Engineer: The target is a type II toxin-antitoxin system VapC family toxin from Spirochaetales.

Target sequence: MNAYLLDTHTFLWWSLEPDKLPGTVQRMLSDPAARVVFSVVSTWEAQIKAGLGKLEISDPLQAIVERELVRNRWEVLPVHLRHTWALADLPPLHRDPFDRLLIAQAKSESLALVTADPLIREYPGVATIWDG

Starting binder sequence: QEAAAEAGEVLSLKEMIILLIIMLEEWKKYMKKKKGKEDPDGEDEEEEEEDEELIRYLRAQLKRAQ

This is the structural model for those sequences.
Amino acid sequence: MNAYLLDTHTFLWWSLEPDKLPGTVQRMLSDPAARVVFSVVSTWEAQIKAGLGKLEISDPLQAIVERELVRNRWEVLPVHLRHTWALADLPPLHRDPFDRLLIAQAKSESLALVTADPLIREYPGVATIWDG
Amino acid sequence: QEAAAEAGEVLSLKEMIILLIIMLEEWKKYMKKKKGKEDPDGEDEEEEEEDEELIRYLRAQLKRAQ
């Protein structure tokens, strides 16, 4: 089963700096048979961080997202109420609310989360993928 | 099998902003409980300042959505 959820940094690297992704991740996300899911949480994280001056991107975020959704035919995942239930069950392993919500979505939807973040790998019940 | 009720339960922008604020406040409570083992000024203070900046930004966004 090839169903994946992108974390925010993976999305940004794919969109803007694909050479930062491991070759295995690049091949996996380029596979037309792969089901790749993009969460609105990632658009939010990027928008908020740009508004705080903590993320610098050369193009408007909306243009980047719309381009990538068309090019890659990604499934868009909004935040459903069931994701908030999964969120409540997460252990308090780290602070980042965007990461915790993405983890909750991945668990609720049975998706493998594509992330380089070692803290996310510590969460039980979530498959993570990065280098192999 | 589709859950039509679940399809209608997508959080609005306002609800998502509120959720983020709640998550940050819950982390603050968790850190207060953990302070039963005193961890004065330093790493926790920097994280608290970052979270307060984010909460302030989110509250401003919520006000605009009103």
């Amino acid at each position: 089963m090839n169903a994946y959820l992108l974390d925010t940094h993976t999305f940004l690297w794919w969109s803007l700096e694909p050479d930062k992704l491991p070759g295995t991740v690049q091949r996996m996300l380029s596979d037309p048979a792969a089901r790749v899911v993009f969460s609105v949480v990632s658009t939010w994280e990027a928008q908020i961080k740009a508004g705080l001056g903590k993320l610098e991107i050369s193009d408007p975020l909306q243009a980047i997202v719309e381009r990538e959704l068309v090019r890659n035919r990604w499934e868009v995942l909004p935040v459903h109420l069931r994701h908030t239930w999964a969120l409540a069950d997460l252990p308090p392993l780290h602070r980042d609310p965007f990461d915790r919500l993405l983890i909750a979505q991945a668990k609720s939807e049975s998706l493998a989360l594509v992330t380089a973040d070692p803290l996310i790998r510590e969460y039980p019940g979530v498959a993570t993928i990065w280098d192999g | 099998q589709e859950a039509a009720a679940e399809a209608g339960e997508v959080l609005s922008l306002k609800e998502m902003i509120i959720l983020l604020i709640i998550m940050l406040e819950e982390w603050k409570k968790y850190m207060k409980k953990k302070k039963g083992k005193e961890d004065p000024d330093g790493e926790d203070e920097e994280e608290e300042e970052e979270d307060e900046e984010l909460i302030r930004y989110l509250r401003a966004q919520l006000k605009r959505a009103q």

Analyst: Every structure and every verdict on binding here comes from prediction, not measurement.

Engineer: The first round changes the binder's first and second helices with p.Glu2Gln + p.Leu20Ile. What happens?

Analyst: The pair is predicted to be harmless but no improvement, so the starting binder stays the parent sequence. Gln2 rests against target Trp85, where Glu2 has no steady partner. Ile20 keeps the leucine's contacts with target Pro97 and Phe98 but loses Trp44, while binder Met16 picks up target Val41.

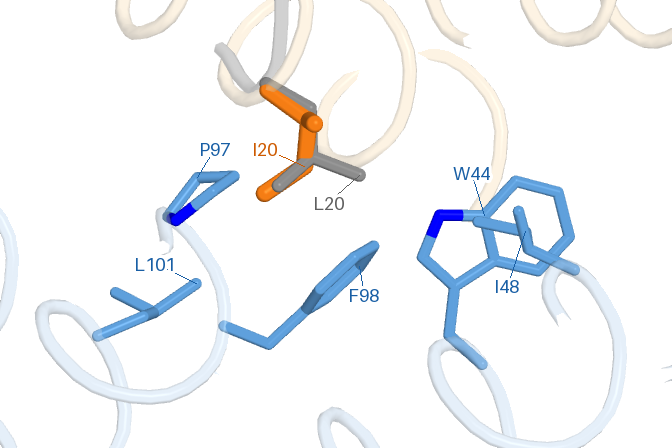
Binder p.Leu20Ile, with the old side chain gray, the new one orange, and target residues including Trp44, Pro97 and Phe98 blue. Throughout, dashed lines are the polar contacts of just the one model drawn; the description keeps to bonds found in a majority of the models.

Engineer: What about p.Ala4Phe + p.Glu6Ser, both in the first helix?

Analyst: Predicted affinity is about the same, and the parent sequence stays. Neither position holds a steady contact with the target before or after, which probably explains the indifference.

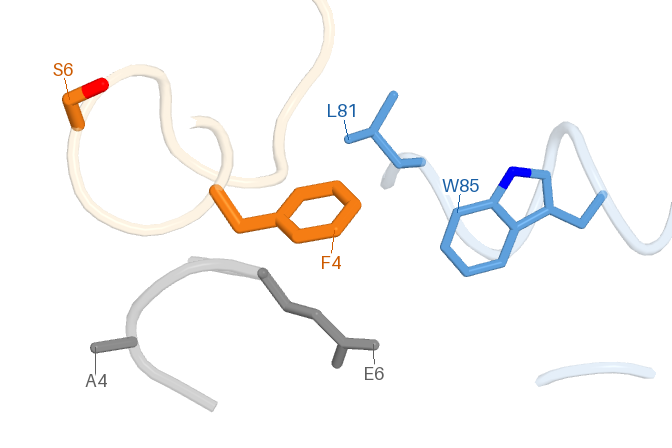
Binder p.Ala4Phe + p.Glu6Ser, with the old binder laid onto the new pose, and target Leu81 and Trp85.

Engineer: How does p.Glu6Asp + p.Met23Phe fare?

Analyst: It ranks worse and is dropped. In the binder's second helix, Met23 lies against target Leu87 and Pro97. Phe23 keeps Pro97 but trades Leu87 for target Arg95 and Arg100. Asp6 only grazes target Leu81, and the binder's loop gains backbone hydrogen bonds to target His80 and Arg82, although binder Val10 leaves His80. A rigid ring may suit position 23 poorly, but its effect is not isolated.

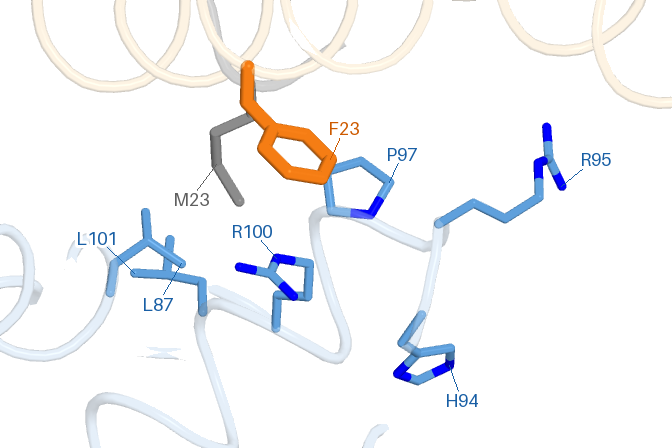
Binder p.Met23Phe with target Leu87, Arg95, Pro97 and Arg100.

Engineer: And p.Glu6Asp + p.Leu24Asn + p.Tyr57Phe, one in each helix?

Analyst: The modelled interaction gets weaker, so none is kept. Binder position 24 exchanges nonpolar contact with target Pro97 for a hydrogen bond to target Arg95, which may not repay the lost packing. Phe57 meets target Ile48, Gly51 and Leu52 just as the tyrosine does, and Asp6 again brushes target Leu81.

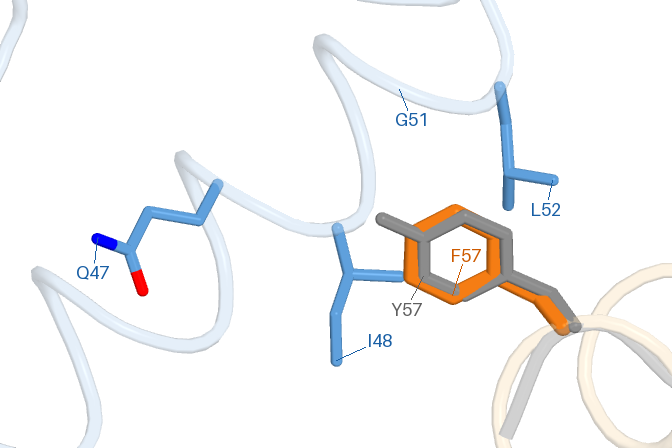
Binder p.Tyr57Phe with target Gln47, Ile48, Gly51 and Leu52.

Engineer: What comes of p.Met23Glu + p.Glu47Asp + p.Ala65Leu?

Analyst: Predicted affinity increases, and this becomes the parent sequence. Glu23 keeps the contact with target Leu87, gives up Pro97 and forms a salt bridge with target Arg100. In the binder's third helix, Asp47 lies against target Arg95 as Glu47 does, and adds a salt bridge to it. Position 65 has no steady contact either way. Elsewhere, target His80 trades contact with binder Val10 for a hydrogen bond with the backbone of binder Gly8, and binder Leu19 reaches target Thr84. Pairing acids with the target's arginines is a plausible cause, though no single substitution can take the credit.

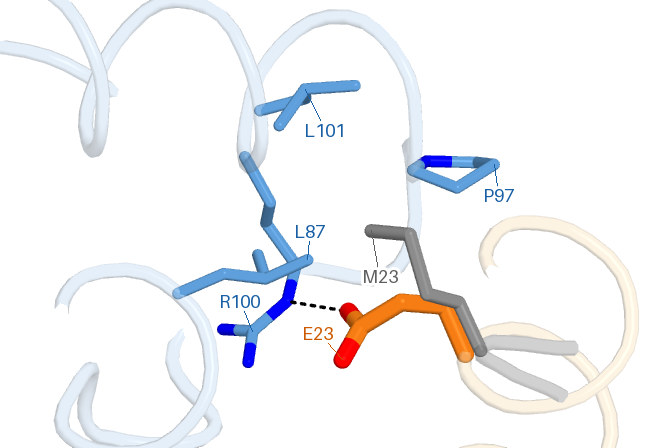
Binder p.Met23Glu with target Leu87, Pro97, Arg100 and Leu101.

Engineer: What does p.Leu11Val + p.Glu53Phe do?

Analyst: It is predicted to be harmful and is discarded. In the binder's loop, Val11 keeps the backbone hydrogen bond and packing with target Val79, but the shorter side chain touches target His80 instead of Leu81 and Thr84. In the third helix, Phe53 cannot make the glutamate's salt bridge to target Lys54 and only skims Leu52. Binder Leu19 also loses target Leu87 and Leu101, the latter now meeting binder Met16. Either substitution could be responsible.

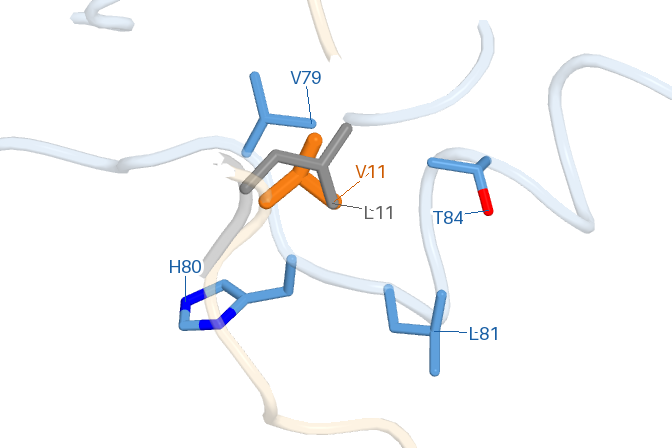
Binder p.Leu11Val with target Val79, His80, Leu81 and Thr84.

Engineer: How about p.Leu11Tyr + p.Leu20Val + p.Leu58Ala?

Analyst: That round ranks far worse, and the parent sequence stands. Tyr11 and Val20 keep the same target partners as the leucines, while Ala58 loses only faint contact with target Trp44 and Ile48. Binder Gly8 loses its hydrogen bond to target His80, but binder Leu54 and Gln61 gain contacts with target Phe98 and Trp44, respectively. These changes do not readily explain so large a drop.

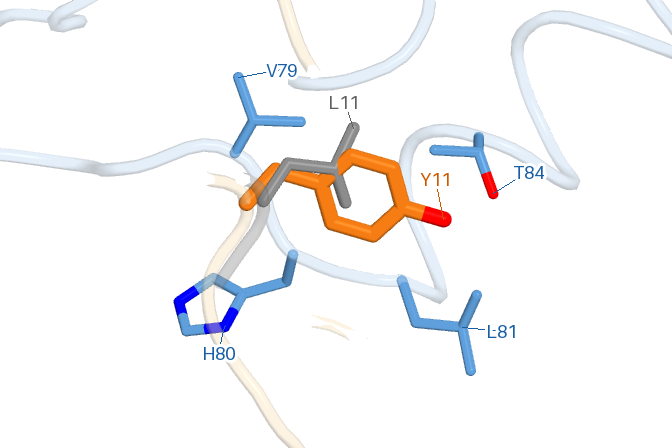
Binder p.Leu11Tyr with target Val79, His80, Leu81 and Thr84.

Engineer: What is the result for p.Glu9Pro + p.Trp27Phe?

Analyst: Predicted affinity decreases sharply, so both are left behind. In the loop, Pro9 preserves the backbone hydrogen bond to target Leu81 and adds packing there. In the second helix, Trp27 spans target Pro92, His94 and Arg95, whereas the smaller Phe27 misses Pro92. Binder Ala7 gains target His80, and binder Leu19 loses target Thr84. This target loop may need the broad indole ring, though proline's constraint on the backbone could also matter.

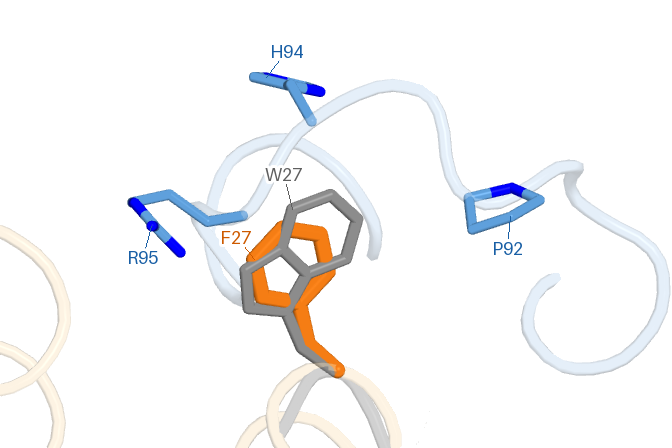
Binder p.Trp27Phe with target Pro92, His94 and Arg95.

Engineer: And p.Ala7Val + p.Leu19Tyr + p.Glu23Leu?

Analyst: The modelled interaction gets much weaker, and the set is dropped. Leu23 still touches target Leu87 but has no charge to pair with Arg100. Tyr19 keeps target Thr84 and hydrogen bonds to its backbone, yet gives up the leucine's nonpolar contacts with target Leu87 and Leu101. Val7 loses the alanine's packing and backbone hydrogen bond with target Arg82. Any of these losses could contribute.

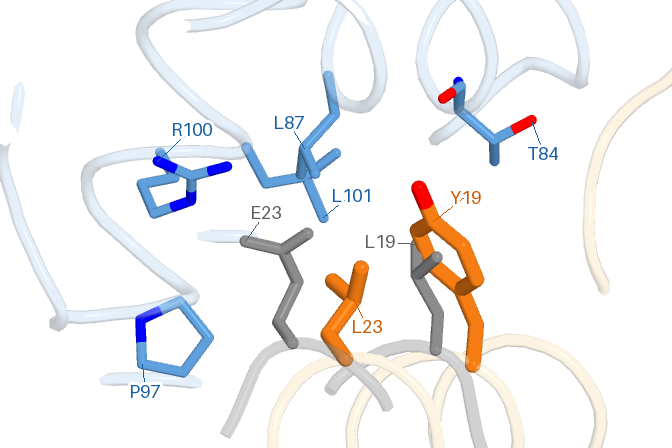
Binder p.Leu19Tyr + p.Glu23Leu with target Thr84, Leu87, Arg100 and Leu101.

Engineer: Where does p.Trp27Lys + p.Glu50Asp + p.Asp51Glu land?

Analyst: It ranks far worse than the parent sequence, which stays. Lys27 lies along target Arg95 and hydrogen bonds to its backbone, but loses target Pro92 and His94. Both third-helix acids lose their salt bridges to Arg95: Asp50 turns to target Lys54, and Glu51 finds no steady partner. Swapping them preserves charge, so their reach may matter too, although the missing tryptophan confounds that reading.

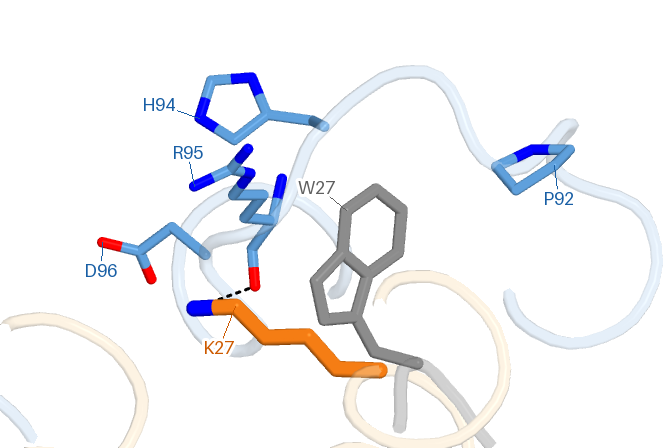
Binder p.Trp27Lys with target Pro92, His94, Arg95 and Asp96.

Engineer: What about the third-helix neighbours, p.Tyr57Phe + p.Leu58Phe?

Analyst: Together they are predicted to be very harmful and are not kept. Phe57 holds target Ile48 and Leu52 but loses Gly51. Phe58 settles against target Ile48 and Phe98, where the leucine only brushes Trp44 and Ile48, and binder Asp47 loses its salt bridge to target Arg95. The added bulk may shift the helix, costing more than the new packing returns.

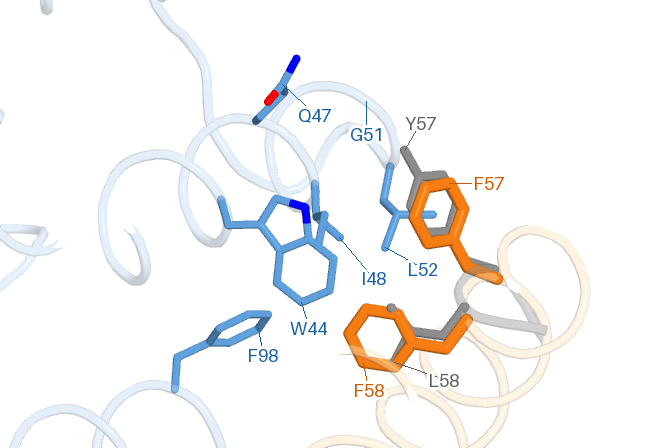
Binder p.Tyr57Phe + p.Leu58Phe with target Trp44, Ile48, Gly51, Leu52 and Phe98.

Engineer: How does p.Met16Leu + p.Tyr57Trp compare?

Analyst: There is a large decrease in predicted affinity, so the parent sequence is unchanged. Leu16 meets target Trp44 and Val79 as methionine does. Trp57 retains target Ile48 and Leu52 but not Gly51. Binder Leu19 also loses target Thr84, and binder Leu20 loses target Trp44. Shape appears to count here as well as hydrophobicity.

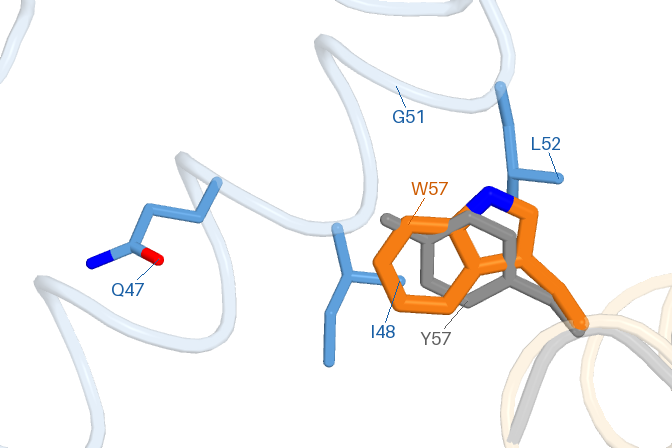
Binder p.Tyr57Trp with target Gln47, Ile48, Gly51 and Leu52.

Engineer: And p.Glu53Asp + p.Tyr57Gln?

Analyst: This pair makes the modelled interaction much weaker and is set aside. The shorter Asp53 loses the salt bridge to target Lys54 and hardly reaches Leu52. Gln57 keeps target Leu52 but leaves Ile48 and Gly51, plausibly because a polar chain cannot cover that patch as a ring does. Binder Leu20 loses target Trp44, and new contacts from binder Leu54 to target Leu52, Pro97 and Phe98 do not compensate.

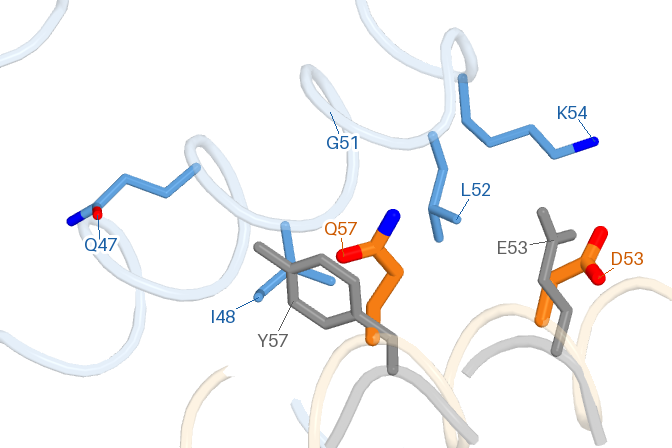
Binder p.Glu53Asp + p.Tyr57Gln with target Ile48, Gly51, Leu52 and Lys54.

Engineer: What happens with p.Glu6Tyr + p.Asp51Ser?

Analyst: It ranks worse and is not carried forward. Binder position 6 only grazes target Leu81 with either side chain. Ser51 replaces a salt bridge to target Arg95 with a glancing contact, making the lost charge the likelier cause.

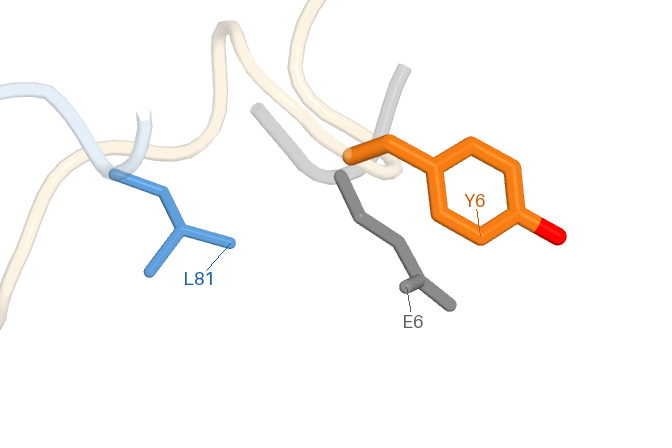
Binder p.Glu6Tyr with target Leu81.

Engineer: How does p.Leu20Ile + p.Glu45Ala fare?

Analyst: It is predicted to be helpful and becomes the parent sequence. Ile20 touches target Trp44, Pro97 and Phe98, just as the leucine does, and position 45 in the third helix has no steady target contact before or after. The contacts therefore do not explain the gain. Isoleucine also appears in the neutral first round, with a different companion and parent sequence, so it cannot be credited alone.

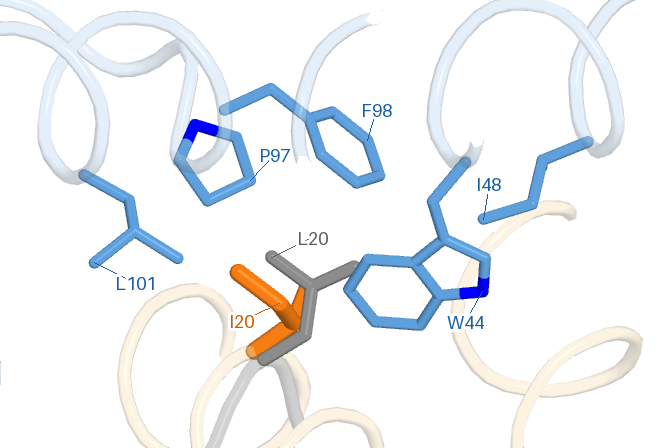
Binder p.Leu20Ile with target Trp44, Ile48, Pro97, Phe98 and Leu101.

Engineer: What about p.Met16Trp + p.Trp27Leu + p.Glu53Asp?

Analyst: It ranks far worse and is rejected. In the parent sequence, Met16 lies against target Trp44 and Val79, Trp27 covers target Pro92, His94 and Arg95, and Glu53 pairs with target Lys54. The variant cannot be placed reliably on the target, so its contacts are unknown and the cause stays open.

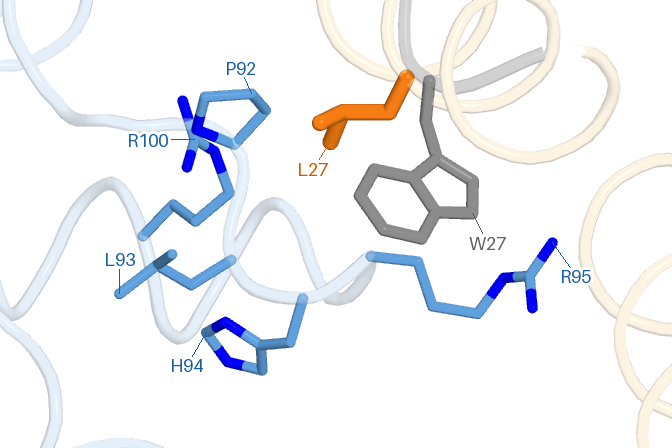
Binder p.Trp27Leu with target Pro92, His94 and Arg95.

Engineer: Which design is best overall?

Analyst: The one carrying p.Leu20Ile + p.Met23Glu + p.Glu45Ala + p.Glu47Asp + p.Ala65Leu. It ranks far better than the start, and its interface is predicted with confidence.

Final binder sequence: QEAAAEAGEVLSLKEMIILIIIELEEWKKYMKKKKGKEDPDGEDAEDEEEDEELIRYLRAQLKRLQ

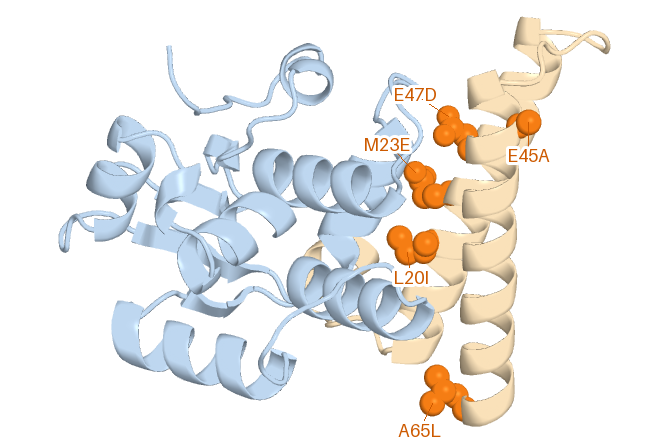
The whole final complex, with the target pale blue, the binder pale orange and side chains that differ from the start as orange spheres.

Engineer: So what does this target want from a binder?

Analyst: Every round combines substitutions, so preferences at single positions are inferences. The predictions favor a nonpolar core, with binder Leu13, Met16, Ile17 and Ile20 around target Trp44, binder Leu19 against target Thr84, Leu87 and Leu101, and binder Ile20, Leu24 and Leu54 over the target's Pro97 and Phe98 patch. Alongside it, binder Glu9 and Leu11 pair backbone to backbone with target Leu81 and Val79, with leucine's side chain adding packing.

They also favor particular aromatics: tryptophan at binder position 27 across target Pro92, His94 and Arg95, and tyrosine at 57 over target Ile48, Gly51 and Leu52. Acids of suitable length meet the positive charges, with binder Glu23 facing target Arg100, binder Asp47, Glu50 and Asp51 facing target Arg95, and binder Glu53 facing target Lys54.

The predictions disfavor variants that replace either aromatic, remove those salt bridges, or resize the leucines at binder positions 11, 19 and 58. Changes confined to the first helix bring no predicted gain.